The target is bacterial 2-C-methyl-D-erythritol 2,4-cyclodiphosphate synthase.

Target sequence: MSTRVGTGFDLHRLVEGRPCILGGVELPHPSGPAGHSDGDAVLHAVADALLGAAGLDDLGTLFPDTDERWRGADSRALLTEVVRRVGAAGWRPINVDVVIATEGPRIAPHRAAMRAKMAELLGLAVDAVNVKGKSLEGLGALAGGSGVAVQAVCLLER

Starting minibinder sequence: GGPLISERQYEEALRKAIQISEEGVDDPDMAPAIMGVFLMWVRAQAMAYGDTETAQAAQDAIEEVKKTGKHREGLKRLLEQMLKALKEILARQ

Modelled complex:
């Protein structure tokens, strides 16, 4: 049996009027992540963590914008395909831990829904998935503006 | 001693960092604290691999954000350095 750790990082600005979708869950907020996809920085970071641990190429290499099969796909579909490829390479996810840094929305009220959705997509028990929000409101002159940054860590076994 | 992360891991980090930088260099609305988190992540990846030039460029960008609340010039210079670093990695493969 072998184990591997993977990490992923993603960052998106928040744009007024876009749906705020994080961790596969739509959150009530006036702005949402920018991007060509739904901009779900949480699922993107998790996907990259899994790919990195499995020794596979990153999301952009595996799912280029020019590939019609994946252009416009929501992030849940991309993560599902990543899990399939990781499994085909012989790896099984063990746990995932996520930190979300943002000035809005608040993550705590939505944590349970995100954990449930990600556990479903990953084929894990809910207690193997964690999501933590970090508020930036106390940073004074550095606060303000928009954005979400996500770091994910995972463990795989084979 | 040697690098704490592999060249493949660092290449993946550079590609992600380049993508984020290209999308954000001209975005004046990105929160300085969020940009700081990103820049510190880039510096950490560069240090873990031993890419001292990229680590320094990320540090310079961090200092610009702390001093001015703005990221454009420092991020632009970092992006140029990351593209150079990526080209050097790809040339060895």
């Amino acid at each position: 049996m072998s184990t591997r750790v993977g990490t992923g990082f993603d960052l998106h600005r928040l744009v007024e009027g876009r749906p705020c979708i994080l961790g596969g869950v739509e959150l009530p907020h006036p702005s949402g992540p920018a991007g060509h996809s739904d901009g779900d920085a949480v699922l993107h970071a998790v996907a990259d963590a899994l790919l990195g641990a499995a020794g596979l190429d990153d999301l952009g290499t595996l799912f280029p914008d020019t590939d019609e099969r994946w252009r416009g796909a929501d992030s849940r579909a991309l993560l599902t395909e990543v899990v399939r490829r990781v499994g085909a390479a012989g790896w099984r996810p063990i746990n995932v831990d996520v930190v979300i840094a943002t000035e809005g929305p608040r993550i705590a009220p939505h944590r349970a829904a995100m954990r449930a959705k990600m556990a479903e997509l990953l084929g894990l028990a809910v207690d193997a998935v964690n999501v933590k929000g970090k508020s930036l409101e106390g940073l004074g002159a550095l606060a303000g503006g928009s954005g979400v940054a996500v770091q994910a860590v995972c463990l795989l076994e084979r | 001693g040697g690098p704490l992360i592999s060249e493949r891991q660092y290449e993946e980090a550079l590609r992600k960092a380049i993508q984020i930088s290209e999308e954000g260099v001209d975005d004046p609305d990105m929160a300085p604290a969020i940009m700081g988190v990103f820049l510190m992540w880039v510096r950490a990846q560069a240090m873990a691999y031993g890419d001292t030039e990229t680590a320094q460029a990320a540090q310079d960008a961090i200092e610009e954000v702390k001093k001015t609340g703005k990221h454009r010039e420092g991020l632009k210079r970092l992006l140029e350095q990351m593209l150079k670093a990526l080209k050097e990695i790809l040339a060895r493969q």

All structures, and the effect of each substitution, are computed predictions rather than measurements.

## Variant 1: D29E, P32T, A33L

With D29E, P32T and A33L, the complex is predicted to form less readily than with the starting design, which remains the template. In that design, loop residue Asp29 makes a backbone hydrogen bond with target Ser146, while Pro32 and Ala33 begin helix 2 against target Leu142. Leucine may crowd this close approach, but the variant has no reliable pose to confirm it.

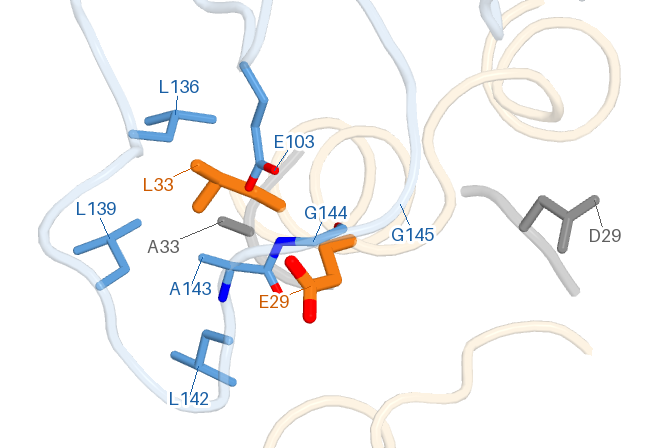
A33L and D29E overlaid on the template's pose near target Leu136, Leu142 and Gly145, with old side chains gray, new ones orange and target residues blue. Dashes in these pictures mark polar contacts in a single prediction; a bond that most other predictions lack is treated as absent in the text.

## Variant 2: R8L, D27S, P32A

Following R8L, D27S and P32A, the binder is expected to bind less tightly. The template has salt bridges from Arg8 in helix 1 to target Asp57, and from loop residue Asp27 to target Arg13. Losing both charges is a plausible cost, as is losing the rigid proline, though the variant cannot be placed with confidence.

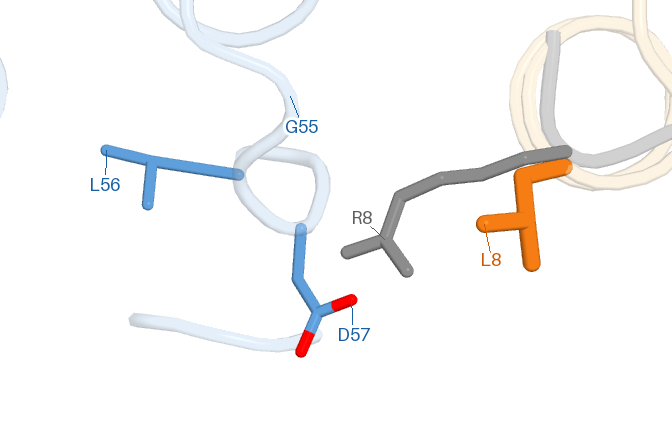
R8L overlaid on the template's pose beside target Gly55, Leu56 and Asp57.

## Variant 3: R15D

In silico, R15D should lower affinity for the target. Arg15 in helix 1 only grazes target Asp58, and the variant's pose is uncertain. An aspartate here would face another negative charge, so repulsion may explain why so light a contact matters.

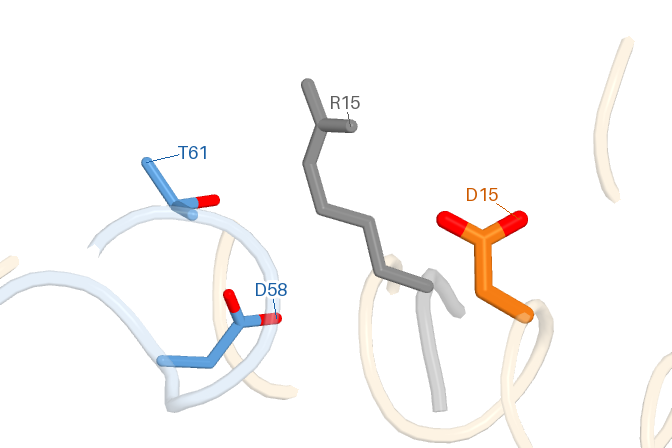
R15D overlaid on the template's pose near target Asp58 and Thr61.

## Variant 4: E12R

The binder bearing E12R is predicted to outperform the template. Glu12 in helix 1 rests against target Asp58, acid against acid. Arginine keeps that contact, lies against target Gly52, and hydrogen bonds to the backbone of target Asp48 and Leu56. Its reach and positive charge probably suit this acidic patch. This variant becomes the template.

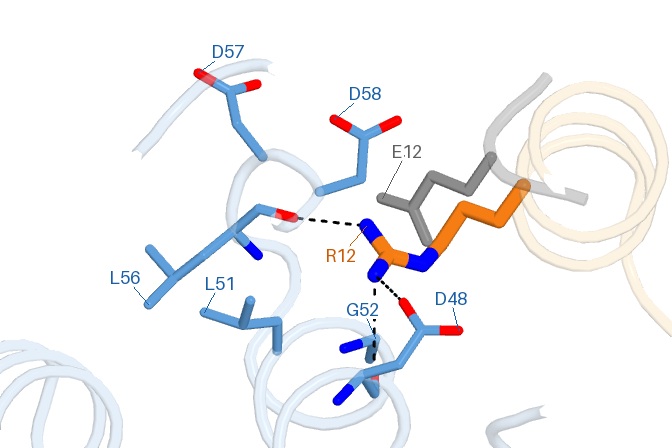
E12R among target Asp48, Gly52, Leu56 and Asp58.

## Variant 5: Q9M

Between the template and the Q9M variant, the better predicted binder is the template. Glutamine and methionine alike only brush target Val5 from helix 1. Farther away, binder Ala31 loses its backbone hydrogen bond with target Ser146, but the local contacts do not explain the result.

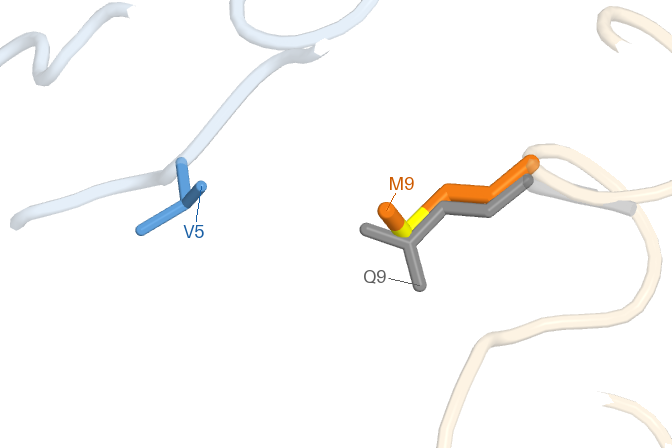
Q9M beside target Val5.

## Variant 6: I34N

With I34N, the complex is predicted to form far less readily. Ile34 in helix 2 sits against target Leu11, Leu136 and Gly147. Asparagine hydrogen bonds to the backbone of target Ala101 and Gly147 but loses Leu136, and binder Ala31 loses its hold on target Ser146. The new bonds apparently cannot repay the cost of burying a polar amide among hydrophobic side chains.

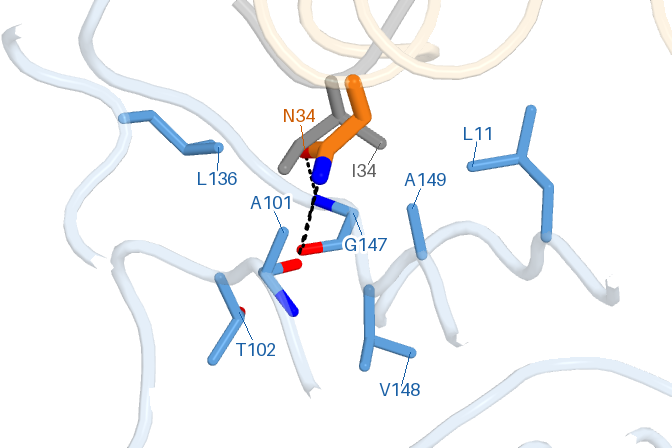
I34N among target Leu11, Ala101, Leu136 and Gly147.

## Variant 7: A31D, W41I, V65E

Following A31D, W41I and V65E, the binder is expected to bind far less tightly. In the template, loop residue Ala31 fits against target Gly145 and Ser146, Trp41 in helix 2 meets target Phe9, and Val65 in helix 3 skims target Leu142. No dependable pose emerges. Aspartate near target Glu103 or loss of the aromatic contact could each hurt, but their effects cannot be separated.

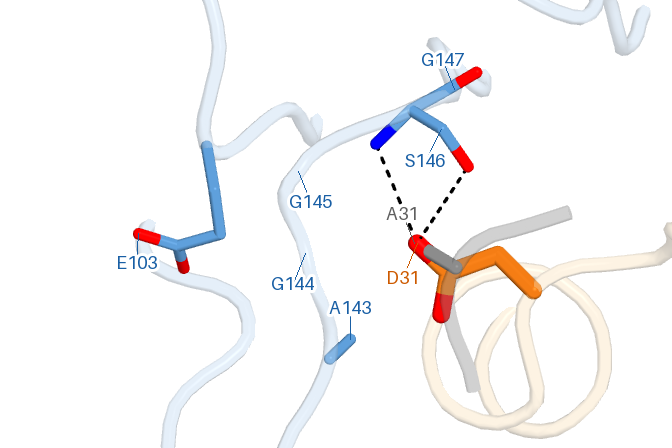
A31D near target Glu103, Gly145 and Ser146.

## Variant 8: M30S, P32L, A33V

In silico, M30S, P32L and A33V together should sharply lower affinity. In the current template, loop residue Met30 lies across target Leu11 and Arg13, Pro32 meets target Leu142 and Ala143, and Ala33 touches target Leu139. Serine offers much less packing surface, and β-branched valine suits a helix less well than alanine, though without a trustworthy pose these remain possibilities.

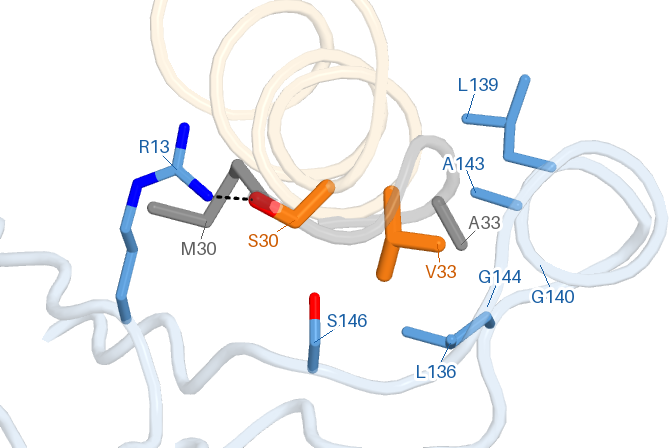
A33V and M30S with target Arg13, Leu136 and Leu139.

## Variant 9: R12K, A33L, G36Y

The binder bearing R12K, A33L and G36Y is predicted to fall far short of the template. Lysine keeps the charge of Arg12 but lacks its forked head, which can donate hydrogen bonds in several directions. The other substitutions add bulk where helix 2 faces target Leu139. The variant's placement is unresolved, so no single substitution can be blamed.

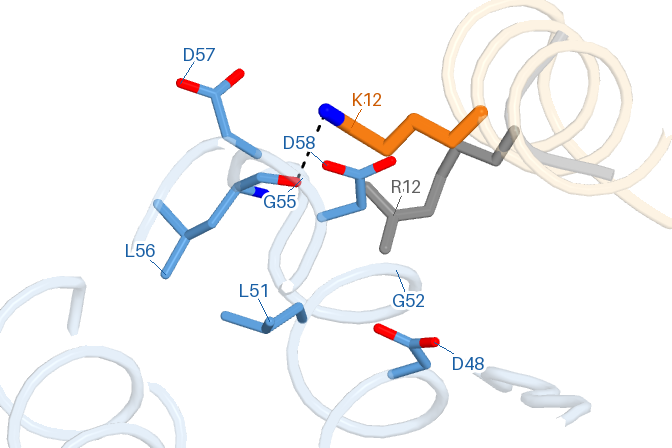
R12K near target Asp48, Leu56 and Asp58.

## Variant 10: R12F, D29L, A33E

Between the template and the variant with R12F, D29L and A33E, predicted binding favors the template. Phe12 lies against target Asp48, Leu51, Gly52 and Asp58 but cannot make arginine's hydrogen bonds. Leu29 stays peripheral, while Glu33 spreads along target Leu139 to Leu142 and bonds to the latter's backbone. Binder Ala31 and Pro32 lose target Ser146 and Leu142, respectively, so the added contacts may come at the expense of better ones.

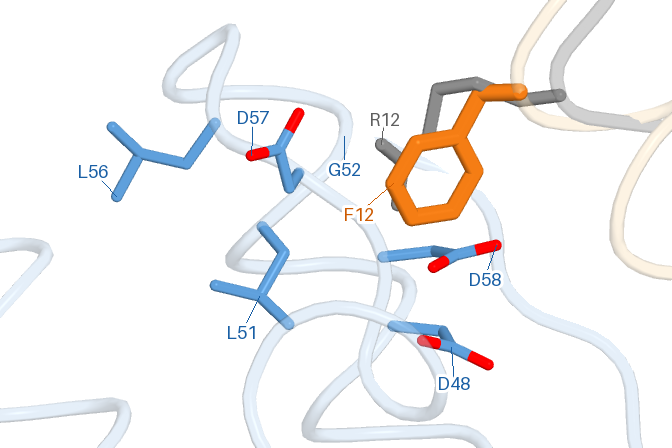
R12F among target Asp48, Leu51, Gly52 and Asp58.

## Variant 11: G36Y, F38V, K66R

With G36Y, F38V and K66R, the complex is predicted to form far less readily. Phe38 in helix 2 spans target Phe9 and Leu11, whereas valine reaches only Phe9. Tyr36 settles on target Leu139, and Arg66 in helix 3 makes no lasting contact. Binder Asp29 gains a salt bridge to target Arg13, but Ala31 and Pro32 again lose contacts. Thinner hydrophobic cover at position 38 is a plausible cause, untested alone.

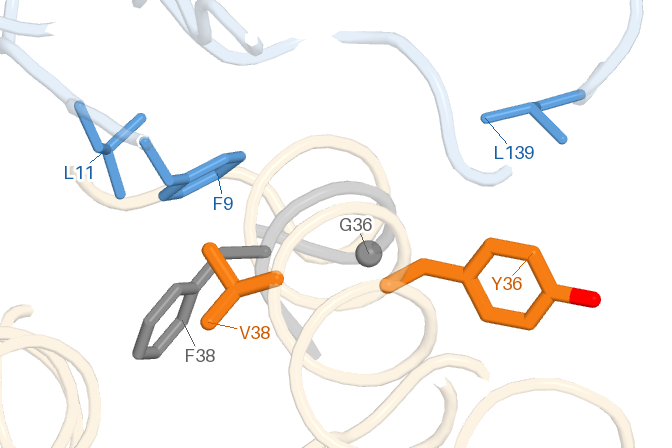
F38V and G36Y with target Phe9, Leu11 and Leu139.

## Variant 12: I34V

Following I34V, the binder is expected to bind about as tightly as the template. Valine keeps target Leu11 and Gly147 and trades Leu136 for Val148 and Ala149. Taken with I34N, this suggests that hydrophobic character matters more here than one extra carbon. The template keeps isoleucine.

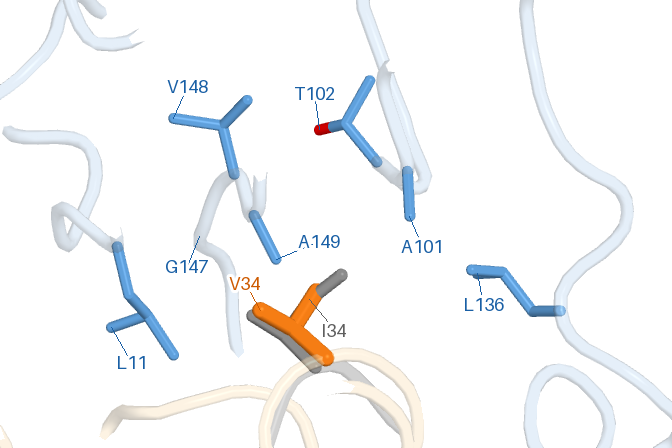
I34V among target Leu11, Gly147, Val148 and Ala149.

## Variant 13: A33M

In silico, A33M should lower affinity. Alanine touches target Leu139, whereas methionine reaches Leu136 instead, and binder Ala31 no longer nestles against target Ser146. A longer side chain may disturb the neighboring loop, consistent with the poorer predictions for each combination that enlarges Ala33.

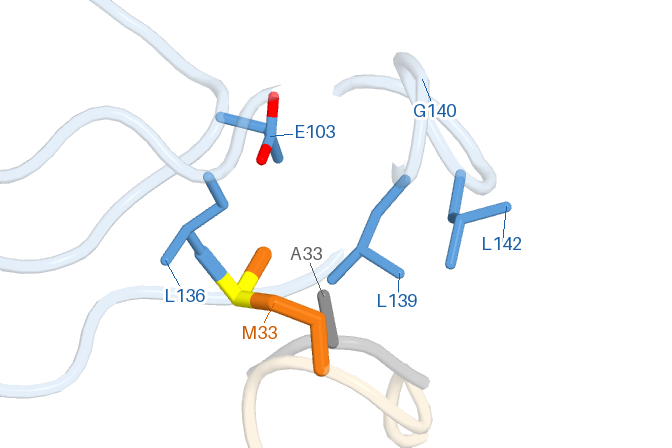
A33M near target Leu136 and Leu139.

## Variant 14: D29E, A31S, G36I

The binder bearing D29E, A31S and G36I is predicted to outperform the template. The longer Glu29 reaches target Arg13. Ser31 keeps alanine's contacts and adds a hydrogen bond to target Glu103, and Ile36 supplies a hydrophobic surface for target Leu139, which glycine hardly reaches. Binder Ile34 gains target Ala101, while Lys16 loses its packing against target Asp10. Any of the three substitutions may contribute, and all pass into the template.

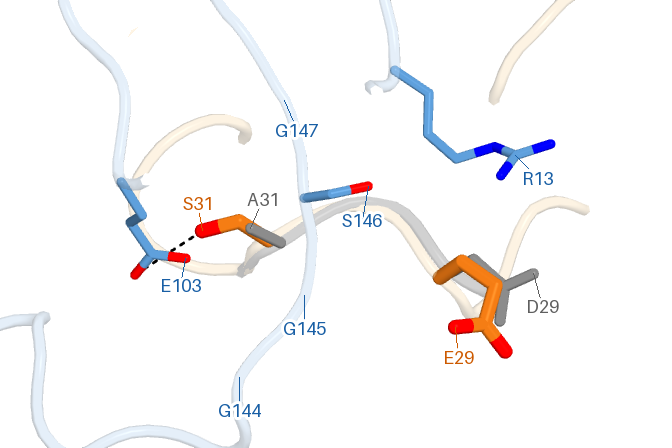
A31S and D29E with target Arg13, Glu103 and Ser146.

## Variant 15: V65I

Between the template and the V65I variant, the better predicted binder is the variant. Val65 only skims target Leu142, and isoleucine has no consistent target contact. However, binder Pro32 gains target Ala143 and Gly144, and Ile34 gains target Glu103, while Ser31 loses target Gly145. The effect is probably indirect, perhaps through helix 3 adjusting how helix 2 sits. V65I is carried forward.

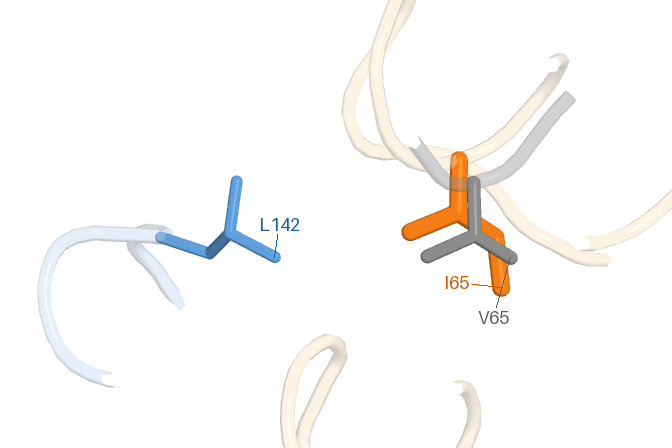
V65I near target Leu142.

## Variant 16: S31Y

With S31Y, the complex is predicted to form far less readily. Tyrosine rests on target Gly145 and Ser146 but loses serine's hydrogen bond to target Glu103, and the contacts just gained by binder Pro32 and Ile34 disappear. The ring is probably too large for a site that accepts alanine and serine.

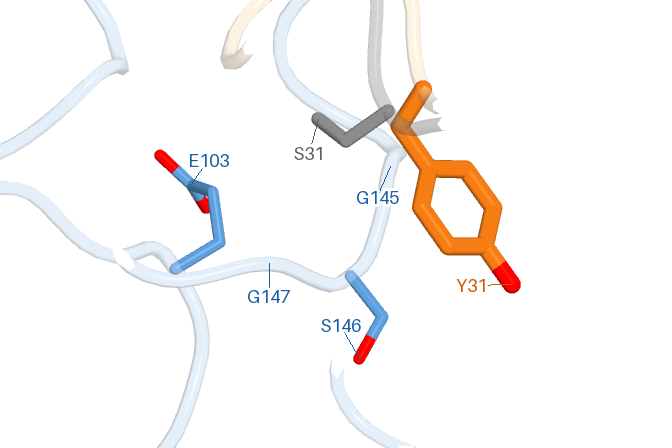
S31Y with target Glu103, Gly145 and Ser146.

## What the predictions favor

The best design is variant 15, which carries E12R, D29E, A31S, G36I and V65I. It is predicted to bind far better than the starting design, and its interface is modelled with confidence.

Final sequence: GGPLISERQYERALRKAIQISEEGVDDPEMSPAIMIVFLMWVRAQAMAYGDTETAQAAQDAIEEIKKTGKHREGLKRLLEQMLKALKEILARQ

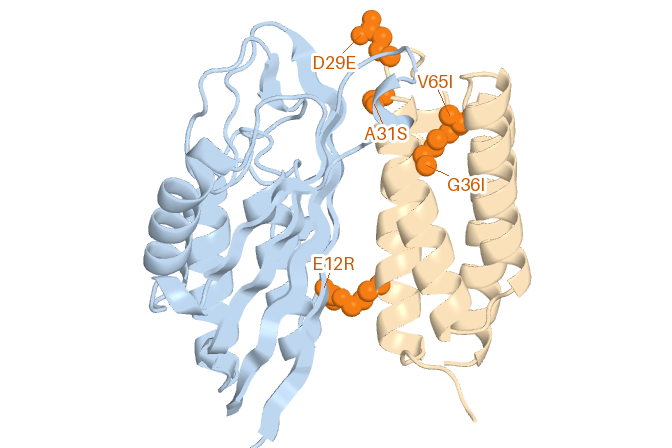
The final complex, with the target pale blue, the binder pale orange and side chains that differ from the start as orange spheres.

Along helix 1, the predictions favor basic side chains facing the target's acids. Arg12 pairs with target Asp48 and bonds to the Leu56 backbone, Lys16 pairs with target Asp10, and Arg8 bonds to the backbone of target Gly55. In the binder's loop the charges reverse, with Asp27 and Glu29 engaging target Arg13, while a small Ser31 bonds to target Glu103.

They also favor hydrophobic cover for the target's strands. Binder Ile20, Phe38 and Trp41 gather around target Phe9, and isoleucine or valine at position 34 meets target Leu11. Beside the target's Leu139 to Gly144 stretch, the preferred combination is Pro32, a small Ala33 and Ile36, with Ile65 apparently helping indirectly.

Single substitutions argue against acids at binder positions 12 and 15, a polar residue at 34, bulk at 31 or 33, and methionine at 9. Replacing Pro32, shrinking Met30, Phe38 or Trp41, and placing tyrosine at 36 also look unfavorable, though that evidence comes only from combined substitutions.